The starting design was a nanobody, modelled against a largely helical surface of a DUF1307 domain-containing protein from Breznakia. Every structure and binding outcome described here came from computation rather than experiment.

The target sequence, possibly one domain of the protein: MKKTIIGLLLCLILVGCSGSSNKTVCTFSKGSDSYEITITEDREKIGHVNYTITSVDEQYKDLKEDDVKSFETLMQQQVDGKKGIEIEVDAKDDALSITFKLDIQKLDTIPDVLLNSGKSLDELKVMTVKDFKKTLENEGATCK

The starting nanobody: EVQLVESGGGLVQAGGSLRLSCVASGIDLEDYFLAWYRQPPGNERDWVATIFGPRTRYADSVKGRFTVSRDNAKNTLYLQMNSLEPEDTATYYCWDFLGNIWGQGTLVTVSS

Predicted complex (target, then binder):
């Protein structure tokens, strides 16, 4: 139990550190759309990217769970057979949010949301978070 | 490269009907999210109708009068507009959600 107890205490400290200073959040807006991109580091490389697009429109008012699920299914079908991509859809009030959950190191194709980056898949897999952050900032994002 | 081309607009008397078409290229309509919007003269674009998968949704102002549908063999989205009213006068656009792509629009004028 001694290693487990000491490991648990260090894990509690590391939980604060495993939320880790390596999380980068970039945001930008275009019209009624907002974008939030959360980037997690894995050994100085990009680990995960959560790319959320939130749109506000009358068509999204009072969406039922079945509508949200149908839309999520439709979006997921666009990436069927591709590795490292999971899509979540959520709705609240008159806003619809689509999150592309990307495991960069597992990707076998470039996700549509990253096509405008100008980066190849091989480049994305070796790229640092710092360089990816700069790419997003050059496209108009504010990153923290 | 998604491309959307609207057609079928024109002048119609109040109470009449029109059918608008939106021909899509670069997408498969069976697997896509498409909408109709309209822009009344001097006003902002308003949402009209959406089709995604087997589901359709309508703005309250057109519910019961307008029907959105698609013909996958022709890769075409339709908007059937019945019981037209002068306030339906607008330029009608189809819109592709994923690419944020608009067609050029087709003008509908409803005279009283």
């Amino acid at each position: 139990m001694k290693k487990t107890i000491i490991g648990l205490l260090l894990c509690l400290i590391l939980v604060g550190c495993s939320g880790s200073s390596n999380k980068t959040v970039c945001t930008f807006s275009k019209g009624s759309d907002s974008y939030e991109i959360t980037i997690t580091e894995d050994r100085e490389k990009i680990g995960h990217v959560n790319y959320t697009i939130t749109s506000v429109d009358e068509q999204y008012k009072d969406l039922k769970e079945d509508d949200v699920k149908s839309f999520e299914t439709l979006m997921q079908q666009q990436v069927d057979g591709k590795k490292g991509i999971e899509i979540e859809v959520d709705a609240k009030d008159d806003a619809l949010s689509i999150t592309f959950k990307l495991d960069i190191q597992k990707l076998d194709t470039i996700p549509d949301v990253l096509l405008n980056s100008g980066k190849s898949l091989d480049e994305l897999k070796v790229m640092t978070v710092k360089d990816f952050k700069k790419t997003l900032e050059n496209e108009g994002a504010t990153c923290k | 490269e998604v491309q959307l081309v609207e057609s079928g607009g024109g002048l119609v008397q109040a109470g009449g009907s029109l059918r608008l078409s939106c021909v899509a290229s670069g997408i498969d309509l069976e697997d896509y999210f498409l909408a109709w919007y309209r822009q009344p003269p001097g006003n902002e674009r308003d949402w009209v109708a959406t089709i995604f998968g087997p589901r359709t949704r309508y703005a309250d102002s057109v519910k019961g009068r307008f029907t959105v549908s698609r013909d996958n063999a022709k890769n075409t989205l339709y908007l059937q507009m019945n019981s037209l009213e002068p306030e339906d006068t607008a330029t009608y656009y189809c819109w592709d959600f994923l690419g944020n792509i608009w067609g050029q629009g087709t003008l509908v004028t409803v005279s009283s």

Residues are numbered sequentially along each chain, not by an antibody scheme. The binder's Phe33 (CDR1), Phe52 (CDR2) and Phe97 (CDR3) gathered around target Phe71, and its Leu98 lay against target Met75. Framework residues Tyr37 and Trp47, with Thr50, met the target stretch from Asp57 to Gln59. The binder's Arg55 formed a salt bridge with target Asp67, and its Arg57 hydrogen-bonded to the target's backbone. Each mutant was made from, and compared with, the best design so far.

In the mutant with threonine in place of Ala35 and glutamate in place of Phe52, the binder's predicted hold on the target was far weaker. No reliable pose emerged. Ala35 had only grazed target Gln59, whereas Phe52 had rested on target Asp67 and Phe71. Losing that ring and putting a negative charge beside an aspartate was a plausible cause, though the mutations were not tested separately.

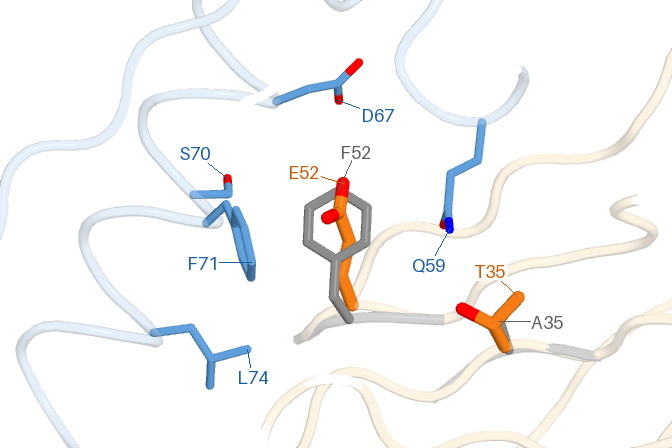
Glutamate in place of Phe52 and threonine in place of Ala35, laid onto the earlier pose near target Gln59, Asp67 and Phe71, with old side chains gray, new ones orange and target residues blue. Throughout, dashed lines are the polar contacts of just the one model drawn; the discussion ignores those that don't recur across predictions.

Methionine was tried in place of Phe97, and modelled binding held about steady. Like the ring before it, the flexible methionine lay against target Phe71 and Ile98, suggesting that this spot needed hydrophobic bulk more than aromaticity. The mutation was not kept.

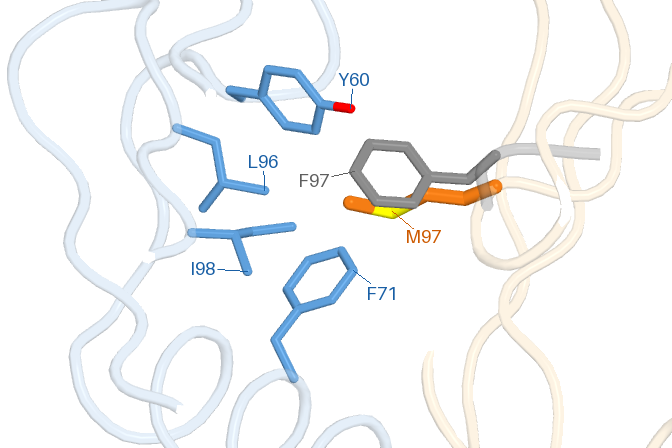
Methionine in place of Phe97, with target Tyr60, Phe71, Leu96 and Ile98.

The prediction for leucine in place of Phe52, lysine in place of Arg55 and leucine in place of Trp95 was severely impaired binding. The binder could not be placed with confidence. Phe52 and Arg55 had together covered target Asp66, Asp67, Ser70 and Phe71; leucine offers no flat face, and lysine keeps the charge but has less hydrogen-bonding capacity. Trp95 had hardly met the target, though it may have supported the binder's own loops.

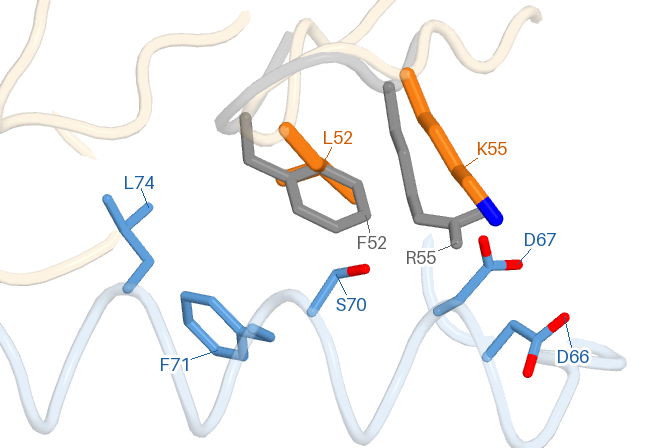
Lysine in place of Arg55 and leucine in place of Phe52, laid onto the earlier pose near target Asp66, Asp67, Ser70 and Phe71.

When the binder carried aspartate in place of Pro54 and tyrosine in place of Gly99, its affinity was predicted to rise. Neither position made a lasting contact with the target before or after, so contacts did not explain the gain. Replacing proline and glycine changes backbone freedom, which may have adjusted the loops. Both mutations were carried forward.

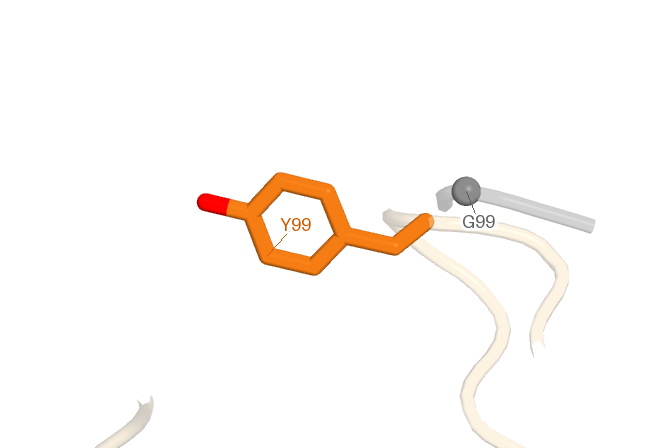
Tyrosine in place of Gly99, with no target residue near enough to draw.

With histidine in place of Tyr32, asparagine in place of Asp54 and phenylalanine in place of Leu98, the computed hold on the target was essentially unchanged. Leu98 had by now settled against target Gln78, and the larger ring also reached Phe71, Leu74 and Met75. Positions 32 and 54 remained peripheral. The binder's Asp31 lost a backbone hydrogen bond to target Gln78, perhaps offsetting the added packing. The mutant was set aside.

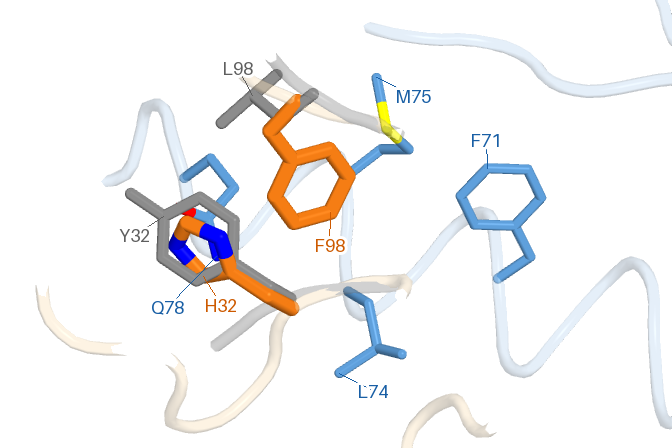
Phenylalanine in place of Leu98 and histidine in place of Tyr32, with target Phe71, Leu74, Met75 and Gln78.

Aspartate in place of Glu30, tryptophan in place of Thr50 and proline in place of Asp54 were tried together, and modelled binding dropped sharply. No dependable complex remained. Thr50 had hydrogen-bonded to target Gln59, and a bulky indole could have broken that bond and crowded the glutamine. The blame may have been shared, since the mutant also undid part of the earlier successful pair and shortened Glu30, which had brushed target Leu74.

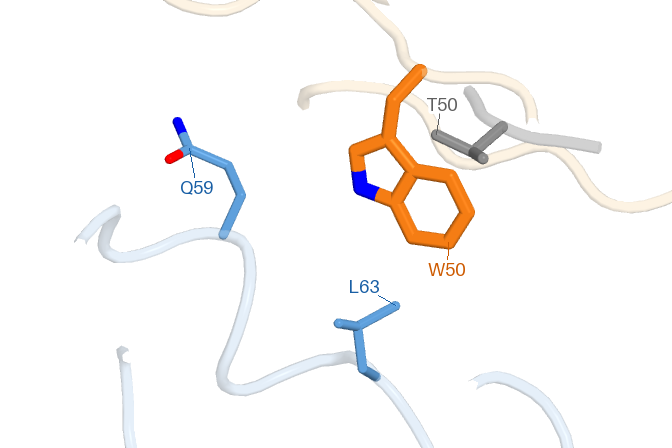
Tryptophan in place of Thr50, with target Gln59 and Leu63.

For asparagine in place of Arg57, the model gave greatly impaired binding. This mutation alone left the pose uncertain. The long arginine had lain along target Leu63 and hydrogen-bonded to the backbone of Gln59 and Lys61. Asparagine can donate hydrogen bonds too, but was probably too short to span that distance.

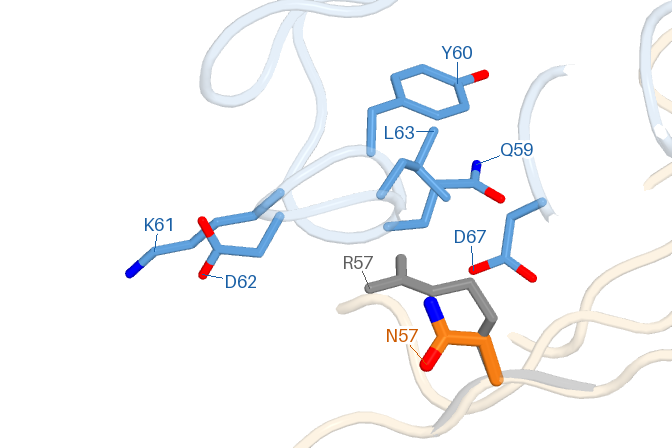
Asparagine in place of Arg57, laid onto the earlier pose near target Gln59, Lys61, Leu63 and Asp67.

When the binder carried isoleucine in place of Phe33, its predicted affinity rose. The side chain kept its contact with target Phe71 and traded polar Gln59 for hydrophobic Leu74, a more natural partner. Elsewhere, the binder's Arg57 gained a salt bridge to target Asp67, while its Tyr37 and Phe97 pressed against target Asp57 and Leu96, respectively. The smaller, branched residue may have let the surfaces seat more closely. This became the best design so far.

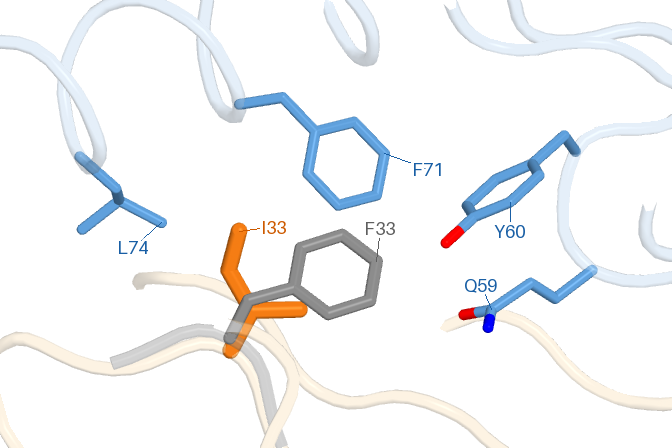
Isoleucine in place of Phe33, with target Gln59, Tyr60, Phe71 and Leu74.

In the mutant with leucine in place of both Thr50 and Gly53, the predicted hold was much weaker. The model found no convincing arrangement. Leucine could not reproduce the threonine's hydrogen bond to target Gln59, and at position 53 it added bulk where glycine had just skimmed target Leu74. Either change could have been responsible.

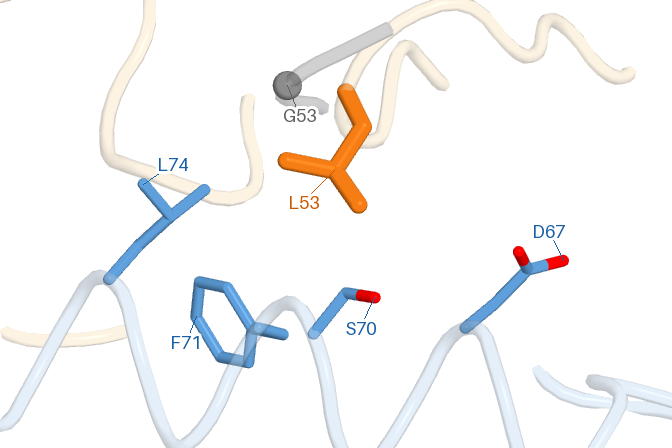
Leucine in place of Gly53, with target Asp67, Ser70, Phe71 and Leu74.

Serine in place of Asp31 was tried with valine in place of Arg55, and computed binding fell. Ser31 hydrogen-bonded to target Gln78, which Asp31 had only brushed in the best design so far. Valine still touched target Asp67 but could not form the salt bridge. The binder shifted, and its Ile33 came off target Leu74. The new contacts apparently did not make up for those lost.

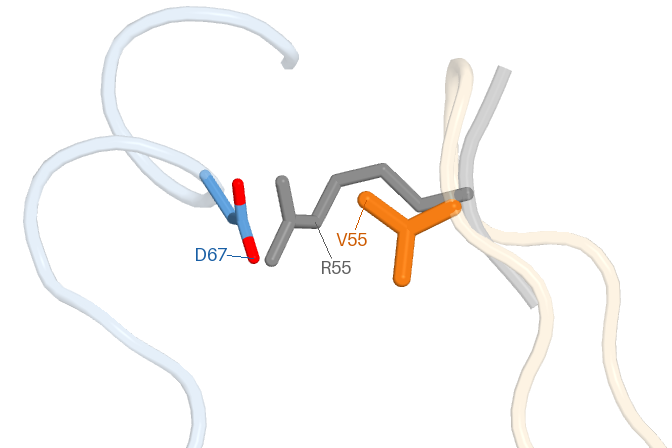
Valine in place of Arg55 beside target Asp67, with the old binder laid onto the new pose.

The prediction for tyrosine in place of Phe52 and glycine in place of Arg55 was impaired binding. Tyrosine preserved the ring's contacts with target Asp67, Ser70 and Phe71 and added a hydrogen bond to Asp67. Glycine gave up both the salt bridge to that aspartate and the contact with target Asp66. Losing the arginine therefore seemed the likelier cause, although no mutant isolated it.

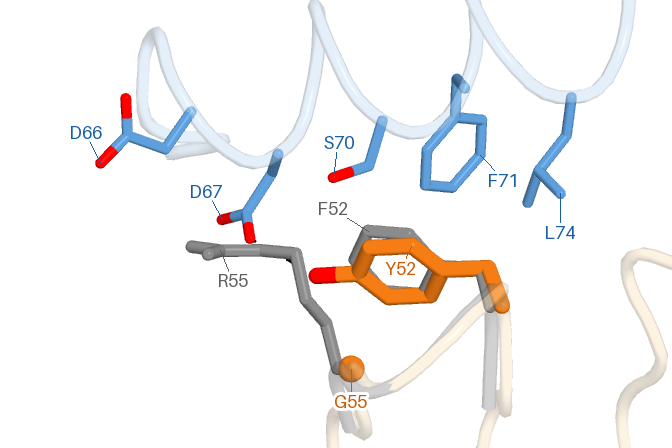
Tyrosine in place of Phe52 and glycine in place of Arg55, with target Asp66, Asp67, Ser70 and Phe71.

With tyrosine in place of Ile33, the binder's affinity was expected to fall steeply. The tyrosine hydrogen-bonded to target Gln59 and still met Phe71, but left Leu74. The binder's Phe52 also lost target Phe71, and its Phe97 lost target Leu96. The large ring seemed to have gained a polar contact at the expense of the surrounding hydrophobic packing.

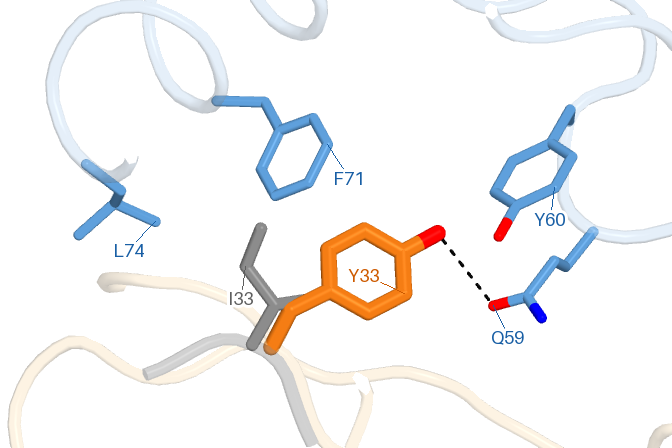
Tyrosine in place of Ile33, with target Gln59, Tyr60, Phe71 and Leu74.

In the mutant with leucine in place of Ile33, the modelled hold was weaker. Leucine retained target Phe71 but not Leu74, and the pose moved. The binder's Asp31 and Tyr32 gained hydrogen bonds, while its Arg57 lost the salt bridge to target Asp67 and its Phe97 left target Met75. Because leucine and isoleucine are isomers, the position of the branch appeared to matter as well as size.

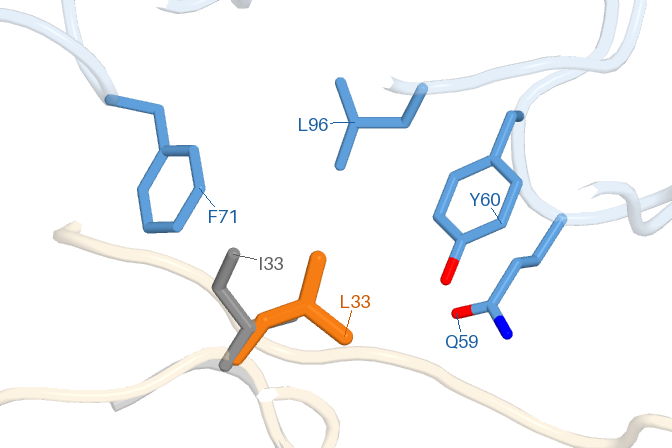
Leucine in place of Ile33 near target Gln59, Tyr60, Phe71 and Leu96, with the old binder laid onto the new pose.

Phenylalanine in place of Ile33 was tried with arginine in place of Leu98, and predicted binding dropped heavily. The restored ring turned from target Leu74 toward Gln59 and Tyr60, undoing an earlier gain. Leu98 had nestled against target Met75 and Gln78, whereas arginine scarcely reached Gln78. A charged residue beside this partly hydrophobic patch probably compounded the loss.

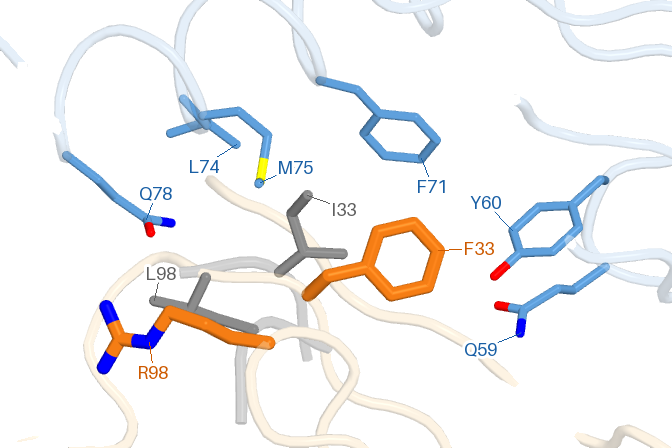
Phenylalanine in place of Ile33 and arginine in place of Leu98, with target Gln59, Phe71, Leu74, Met75 and Gln78.

For serine in place of Tyr32, methionine in place of Phe97 and phenylalanine in place of Leu98, the model gave improved binding. Phe97 had been touching target Met75, Leu96 and Ile98; methionine kept these and added Tyr60 and Phe71. Phe98 extended from target Met75 and Gln78 to Val79, the binder's Ile33 also reached Met75, and position 32 stayed marginal. Met97 and Phe98 had each appeared in a neutral mutant, so any benefit from them may have depended on each other, on Ile33 or on Ser32. All three mutations were kept.

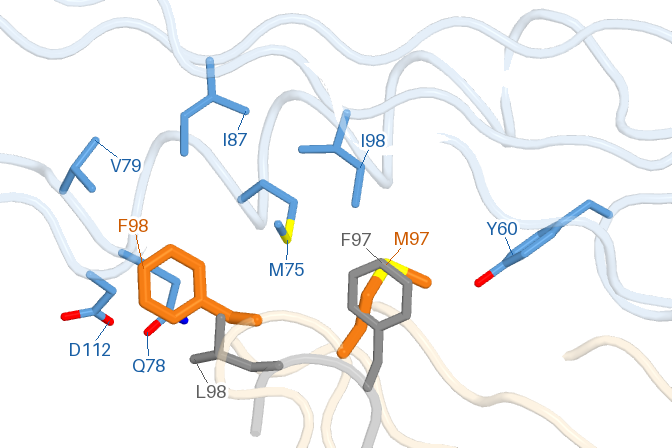
Methionine in place of Phe97 and phenylalanine in place of Leu98, with target Tyr60, Met75, Gln78, Val79 and Ile98.

That mutant was the best design overall, with far better predicted binding than the start. It carried Ser32, Ile33, Asp54, Met97, Phe98 and Tyr99, and its interface was modelled with confidence.

The final sequence: EVQLVESGGGLVQAGGSLRLSCVASGIDLEDSILAWYRQPPGNERDWVATIFGDRTRYADSVKGRFTVSRDNAKNTLYLQMNSLEPEDTATYYCWDMFYNIWGQGTLVTVSS

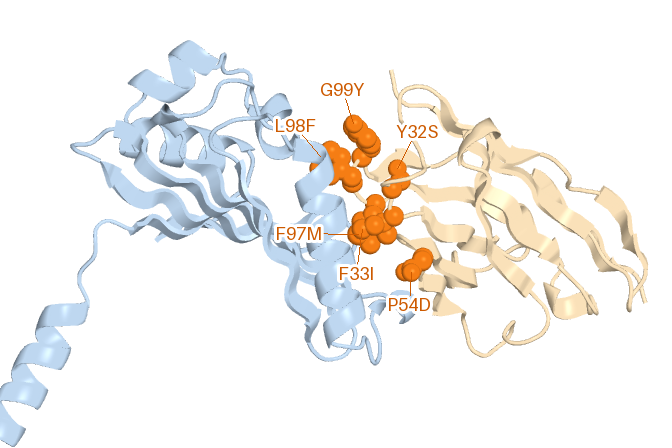
The whole final complex, with the target pale blue, the binder pale orange and side chains that differ from the start as orange spheres.

Taken together, the predictions favored a binder that matched both a hydrophobic and a polar region of this target. Against the hydrophobic surface around target Phe71, Leu74 and Met75, they favored isoleucine at binder position 33, an aromatic ring at 52, and methionine with phenylalanine at 97 and 98. Against the polar, acidic stretch from target Asp57 to Asp67, they favored a small hydrogen-bonding threonine at 50 and long, positive arginines at 55 and 57, alongside Tyr37 and Trp47, which were never varied. The clearest things to avoid were an aromatic residue or leucine at 33 and a short asparagine at 57. Less directly, the combined mutants argued against bulk at 50 or 53, negative charge at 52, removing Arg55 and arginine at 98.